The target is an anti-anti-sigma regulatory factor (antagonist of anti-sigma factor) from an unclassified Treponema.

Target sequence: MTIEQQRIDDTLYVKVIGKLDTNTSPDLEKFLNENFINARIILCHKLILDLSEVPYISSAGLRVIIQVFKAVAAKAASGLSFEIRNPSEFCMQVFETIGATAFLKITV

Starting minibinder sequence: MKEELEEKLEEIDEIFLELFKELLAIFDLRILEALVKIFLKEVEKALEEEEDEEEKEILRQLKDHLELFEDVVEVKMQ

Predicted structure:
Amino acid sequence: MTIEQQRIDDTLYVKVIGKLDTNTSPDLEKFLNENFINARIILCHKLILDLSEVPYISSAGLRVIIQVFKAVAAKAASGLSFEIRNPSEFCMQVFETIGATAFLKITV
Amino acid sequence: MKEELEEKLEEIDEIFLELFKELLAIFDLRILEALVKIFLKEVEKALEEEEDEEEKEILRQLKDHLELFEDVVEVKMQ
């Protein structure tokens, strides 16, 4: 699993490539915490997480997504926001299955 | 962990997500939250007492599923 990032203005674009499972999801969780949620210097207030190259997501991977949502929602007064972009068909199906589409901001 | 165990855990994960969907359709969110917290306590207790590494991995996966379910229910209740 590979993580690519690019900052443009106030937005951090993060692209995940490969499976998000029990083995790989801790790396994404650490990355997002260190570079966005709990960054020492806040350079970006918007996170866009691109899941277009994530062919599989497990319950462990889903939990990272939900935890990021909760952390950003807790800091919404500070202007933080979180959006999922272009989820793979599998990821979208899973989001729909667990009812997360009701609260996650997902753009295609 | 052996490749065969990983395949079984992926199959179990898919079954749990479907069960999760069915539970959300049937139960009130407040009831689900209460039930999940009770089951998490029991799973954590079972995990502390279990000595077999393969059984511990199954219990950890169950714990991960219950924690995901708790998180989703909590968010939906907001």

Nothing here was measured: all structures and effects on binding are computed predictions.

## Trial 1: E10Q

What does E10Q do in the binder's first helix? The calculation is indifferent to it, so the starting design remains the running best. Glu10 forms a salt bridge with target Lys19, whereas neutral Gln10 rests against target Tyr56. Binder Phe20 also loses contact with target Ile98. The salt bridge appears dispensable.

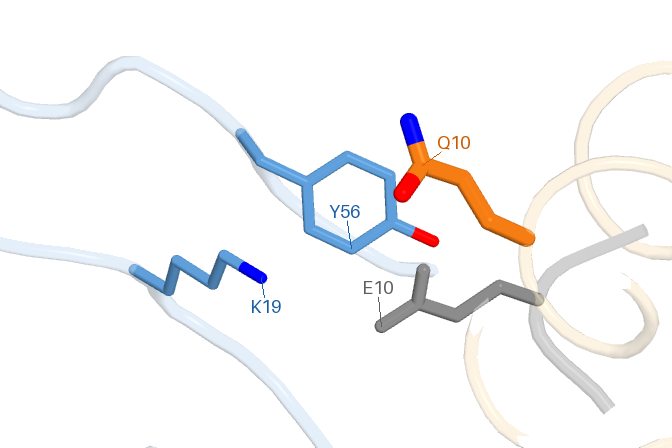
E10Q beside target Lys19 and Tyr56, with the old side chain in gray, the new one in orange and target residues in blue. Dashes in these pictures mark polar contacts in a single prediction; only those that persist from model to model count as bonds in the text.

## Trial 2: L40I

How does L40I fare in the second helix? It is predicted to be harmless but brings no gain, and Leu40 stays. Neither of these similar hydrophobic side chains makes lasting contact with the target.

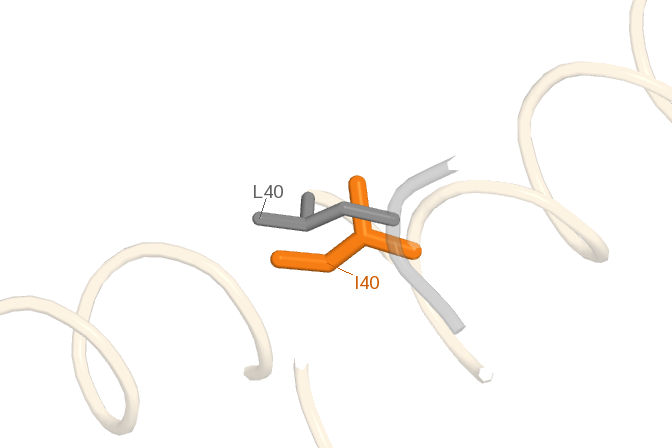
L40I, with no target residue near enough to draw.

## Trial 3: E10R

What if E10R reverses the charge at binder position 10? The predicted effect is neutral, and Glu10 is retained. Arg10 replaces the salt bridge to target Lys19 with a close approach of two positive charges, but also lies against target Tyr56. That contact may offset the repulsion, or charge may matter little here.

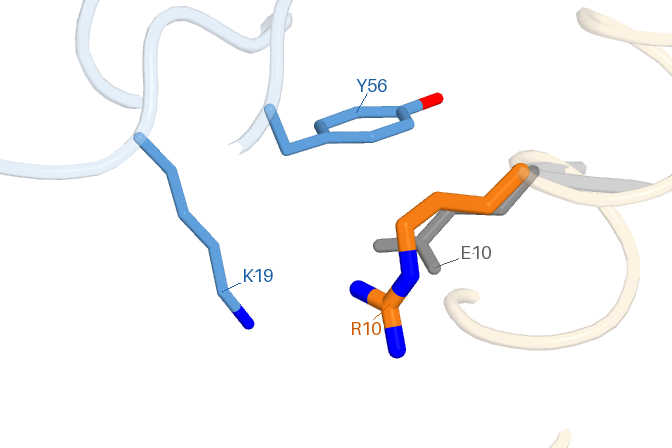
E10R with target Lys19 and Tyr56.

## Trial 4: L47I

Does L47I, farther along the second helix, make a difference? The calculation finds essentially none, and the running best stands. Like leucine, isoleucine here has no persistent partner on the target.

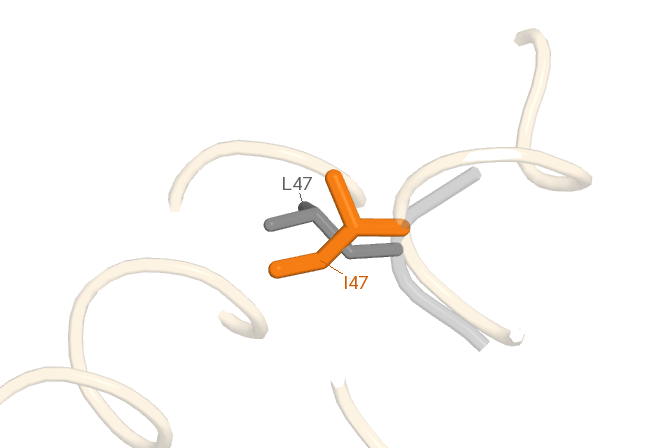
L47I, with no target residue within drawing range.

## Trial 5: H65D

What follows from H65D in the third helix? This substitution is predicted to be helpful and joins the running best. His65 both hydrogen-bonds to target Ser59 and presses against it; the smaller Asp65 keeps only the hydrogen bond. Elsewhere, binder Val72 loses contact with target Ile66.

A carboxylate may be a better acceptor for the serine hydroxyl, though the contacts alone do not explain the gain.

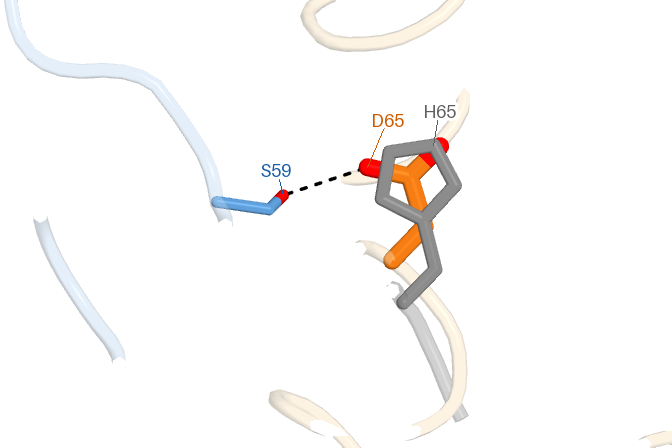
H65D with target Ser59.

## Trial 6: L68E

How does the third helix respond to L68E? The calculation strongly disfavors it, so Leu68 stays. In the running best, this leucine nestles against target Ser59 and Leu62. With glutamate, no reliable bound arrangement emerges, so new contacts cannot be assigned. The likely problem is the cost of stripping water from a charge and placing it on a largely nonpolar surface.

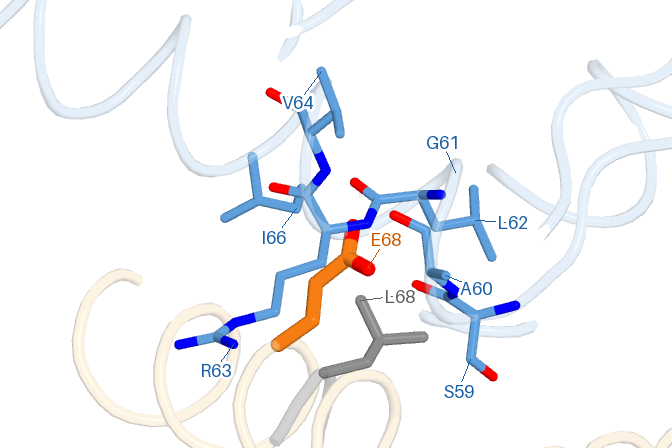
L68E laid onto the earlier design's pose, with target residues including Ser59, Leu62, Arg63 and Ile66.

## Trial 7: L17H

What is the effect of L17H in the first helix? It is strongly favored by the calculation, and the running best now carries H65D/L17H. Leu17 touches target Leu62. His17 instead hydrogen-bonds to target Ser59 while lying against Val94 and Ile98. Binder Leu68 also gains contact with target Ile98, although binder Asp13 gives up some packing against Ser59.

Histidine plausibly suits this boundary between polar and nonpolar surface, since its ring offers both a flat face for packing and nitrogens for hydrogen bonding.

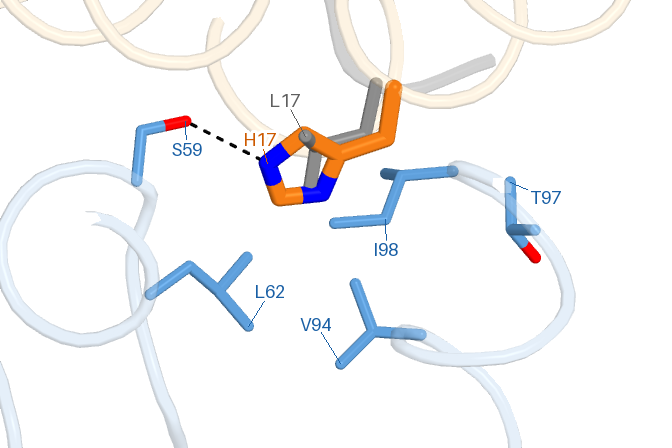
L17H with target Ser59, Leu62, Val94, Thr97 and Ile98.

## Trial 8: E18Q

Does removing the neighboring charge with E18Q matter? The substitution is predicted to be harmless, without improving on the running best. Glu18 and Gln18 both merely graze target Thr97, so the charge probably has little to do at the interface.

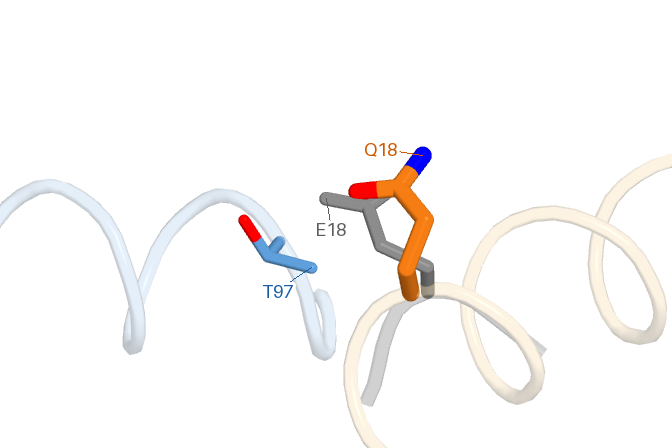
E18Q with target Thr97.

## Trial 9: K41A

What happens when K41A shortens a side chain in the second helix? The prediction is about the same, and Lys41 stays. Neither lysine nor alanine engages the target consistently, so there is no stable interaction to lose.

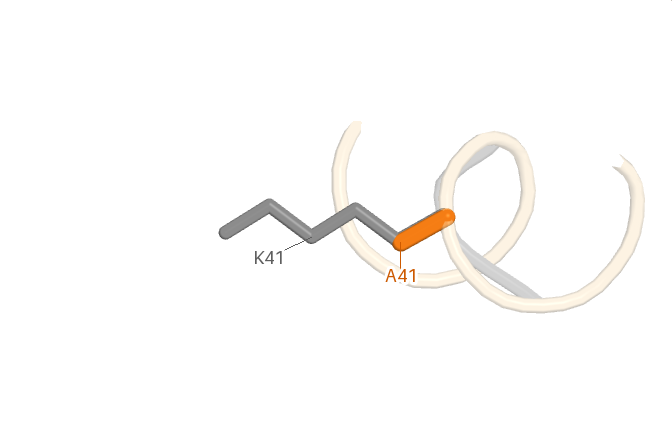
K41A, with no target residue close enough to show.

## Trial 10: E10R

How does E10R behave now that the binder has Asp65 and His17? Again it is neither favored nor disfavored by the calculation, and it is not adopted. Glu10 now contacts target Tyr56 as well as pairing with Lys19. Arg10 keeps the tyrosine contact but puts its positive charge near the lysine. Since no packing partner is gained this time, the simpler inference is that this charge pair contributes little.

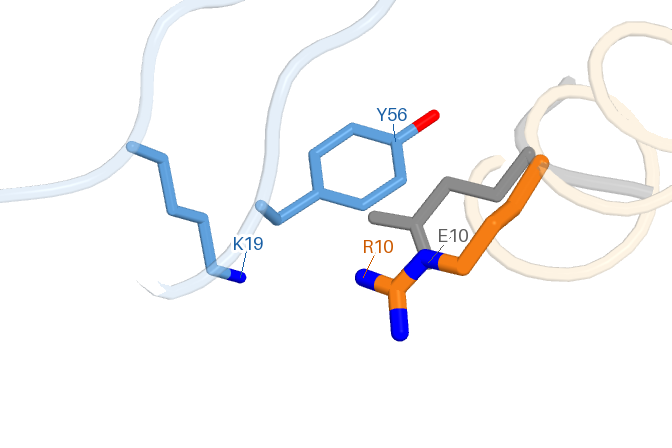
E10R in the H65D/L17H design, with target Lys19 and Tyr56.

## Trial 11: E18H

What does a ring at binder position 18, through E18H, achieve? Its predicted effect is negligible, so Glu18 remains. His18 settles against target Thr97, which glutamate only brushes. Fuller contact at this apparent edge of the interface brings no evident reward.

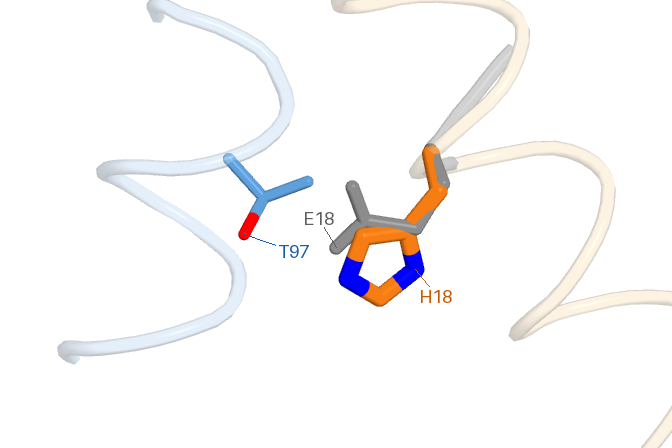
E18H with target Thr97.

## Trial 12: D13H

What comes of D13H in the first helix? It is predicted to be very harmful and is discarded. Asp13 hydrogen-bonds to target Tyr56 and to both the side chain and backbone of Ser59, while fitting against Ser58. His13 makes only glancing contact with Tyr56 and Ser59, and binder His17 loses touch with target Val94. Although histidine can form hydrogen bonds, it apparently cannot reproduce the geometry of the compact carboxylate.

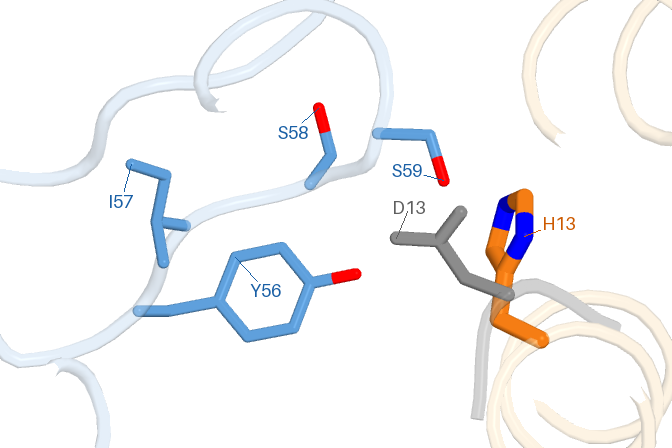
D13H with target Tyr56, Ile57, Ser58 and Ser59.

## Trial 13: D13L

And if D13L makes the same position hydrophobic? The calculation disfavors this heavily, leaving the running best unchanged. Leucine branches like aspartate but has no side-chain oxygens to accept hydrogen bonds, and it only skims target Tyr56 and Ser59.

The disturbance spreads. Binder Glu10 loses its salt bridge to target Lys19, and binder His17 loses its hydrogen bond to Ser59 while gaining contact with target Thr97. This suggests that Asp13 helps position the first helix.

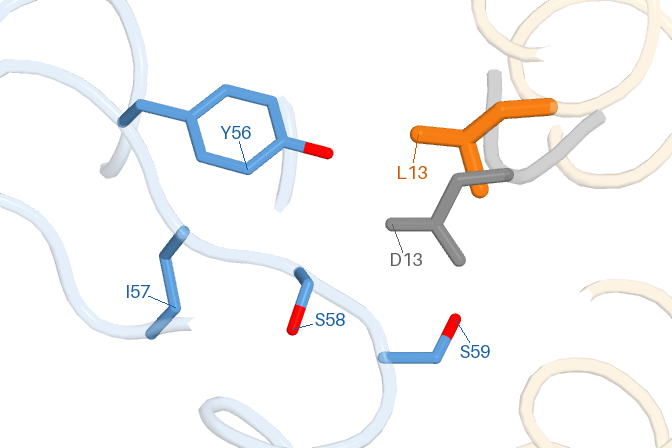
D13L with target Tyr56, Ile57, Ser58 and Ser59.

## Trial 14: D13T

How does a small polar side chain fare there, with D13T? This is predicted to be harmful, though less severely than histidine or leucine, and Asp13 is kept. Thr13 makes none of aspartate's hydrogen bonds and has only faint contact with target Tyr56 and Ser59. Its smaller size may spare the neighboring interactions, but all three replacements point to a need for the carboxylate's bonding pattern.

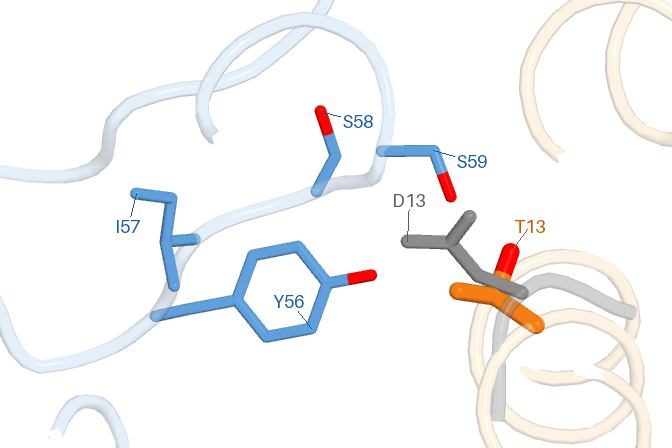
D13T with target Tyr56, Ile57, Ser58 and Ser59.

## Trial 15: D71E

What does lengthening an acid in the third helix with D71E do? The calculation treats it as harmless, with no advantage to carry forward. Asp71 forms salt bridges with target Arg63 and Lys70 and also leans on the lysine. Glu71 simply rests against Arg63. The contacts do not explain why losing both bridges costs so little; binder Glu67 and Glu74 may supply enough negative charge nearby.

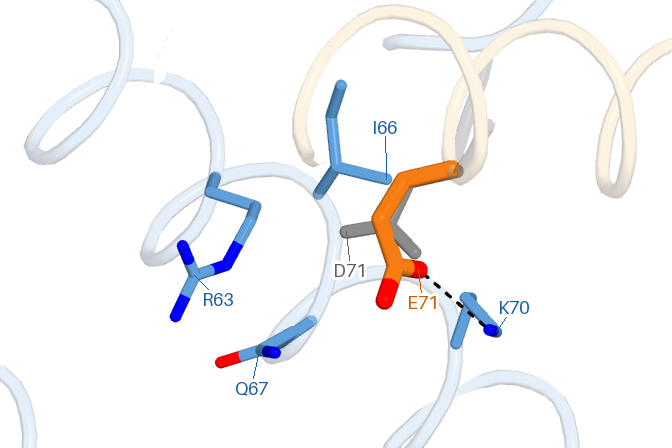
D71E with target Arg63, Ile66, Gln67 and Lys70.

## Trial 16: E67L

What about E67L, one helical turn earlier? It comes out as neutral in the prediction, and Glu67 stays. Glutamate lies along target Arg63 and forms a salt bridge with it, while leucine preserves just the packing. Contact with arginine's hydrocarbon stem may suffice, particularly with binder Asp71 available to pair with the charge.

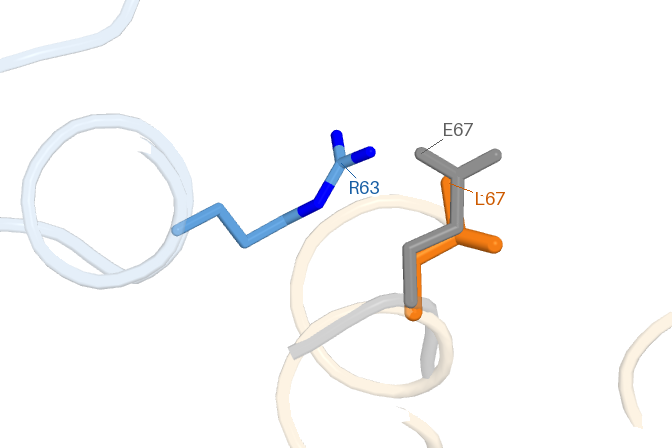
E67L with target Arg63.

## Trial 17: K21R

How does K21R affect the first helix's fit? It is predicted to be harmless but no better, so Lys21 remains. Both long, positively charged side chains rest against target Thr97, and arginine's broader tip finds no additional partner.

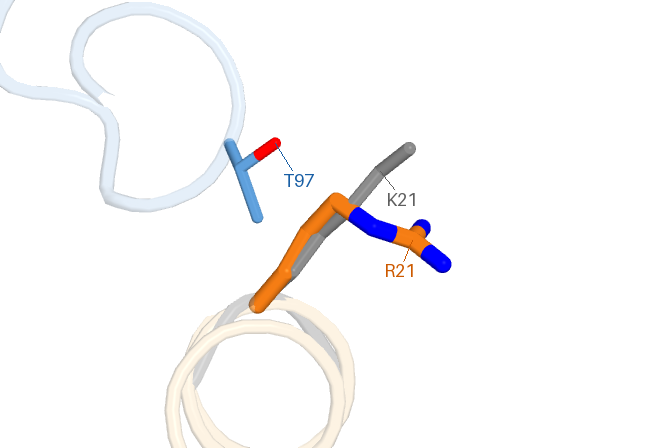
K21R with target Thr97.

## What this target wants

The overall best design carries H65D/L17H and is strongly favored over the start by the calculation, with a confidently predicted interface.

Final sequence: MKEELEEKLEEIDEIFHELFKELLAIFDLRILEALVKIFLKEVEKALEEEEDEEEKEILRQLKDDLELFEDVVEVKMQ

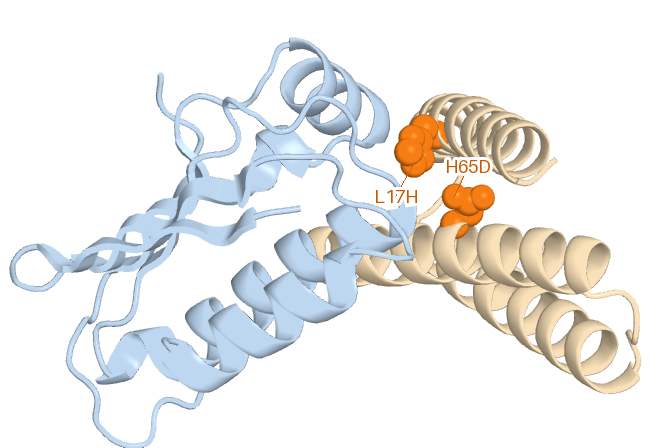
The final complex, with the target in pale blue, the binder in pale orange and the side chains changed by H65D/L17H as orange spheres.

The predictions favor a binder whose first and third helices surround target Ser59 with hydrogen-bonding partners. They prefer aspartate at binder position 13, where it also bonds to target Tyr56, and aspartate over histidine at 65. At 17 they favor histidine, which links Ser59 to the nonpolar target residues Val94 and Ile98.

Beside this polar cluster, they favor hydrophobic leucine at binder position 68, against target Ser59, Leu62, Arg63 and Ile98. Binder Phe20 on target Ile98, and binder Val75 on target Phe69 and Phe103, extend the modelled nonpolar contact, though neither was varied.

Binder positions 10, 18, 21, 67 and 71 tolerate the substitutions tried, even where an individual salt bridge is lost, as do the noncontacting positions 40, 41 and 47. The changes the predictions advise against are putting an acid at position 68 and trading Asp13 for a side chain that cannot keep its hydrogen bonds.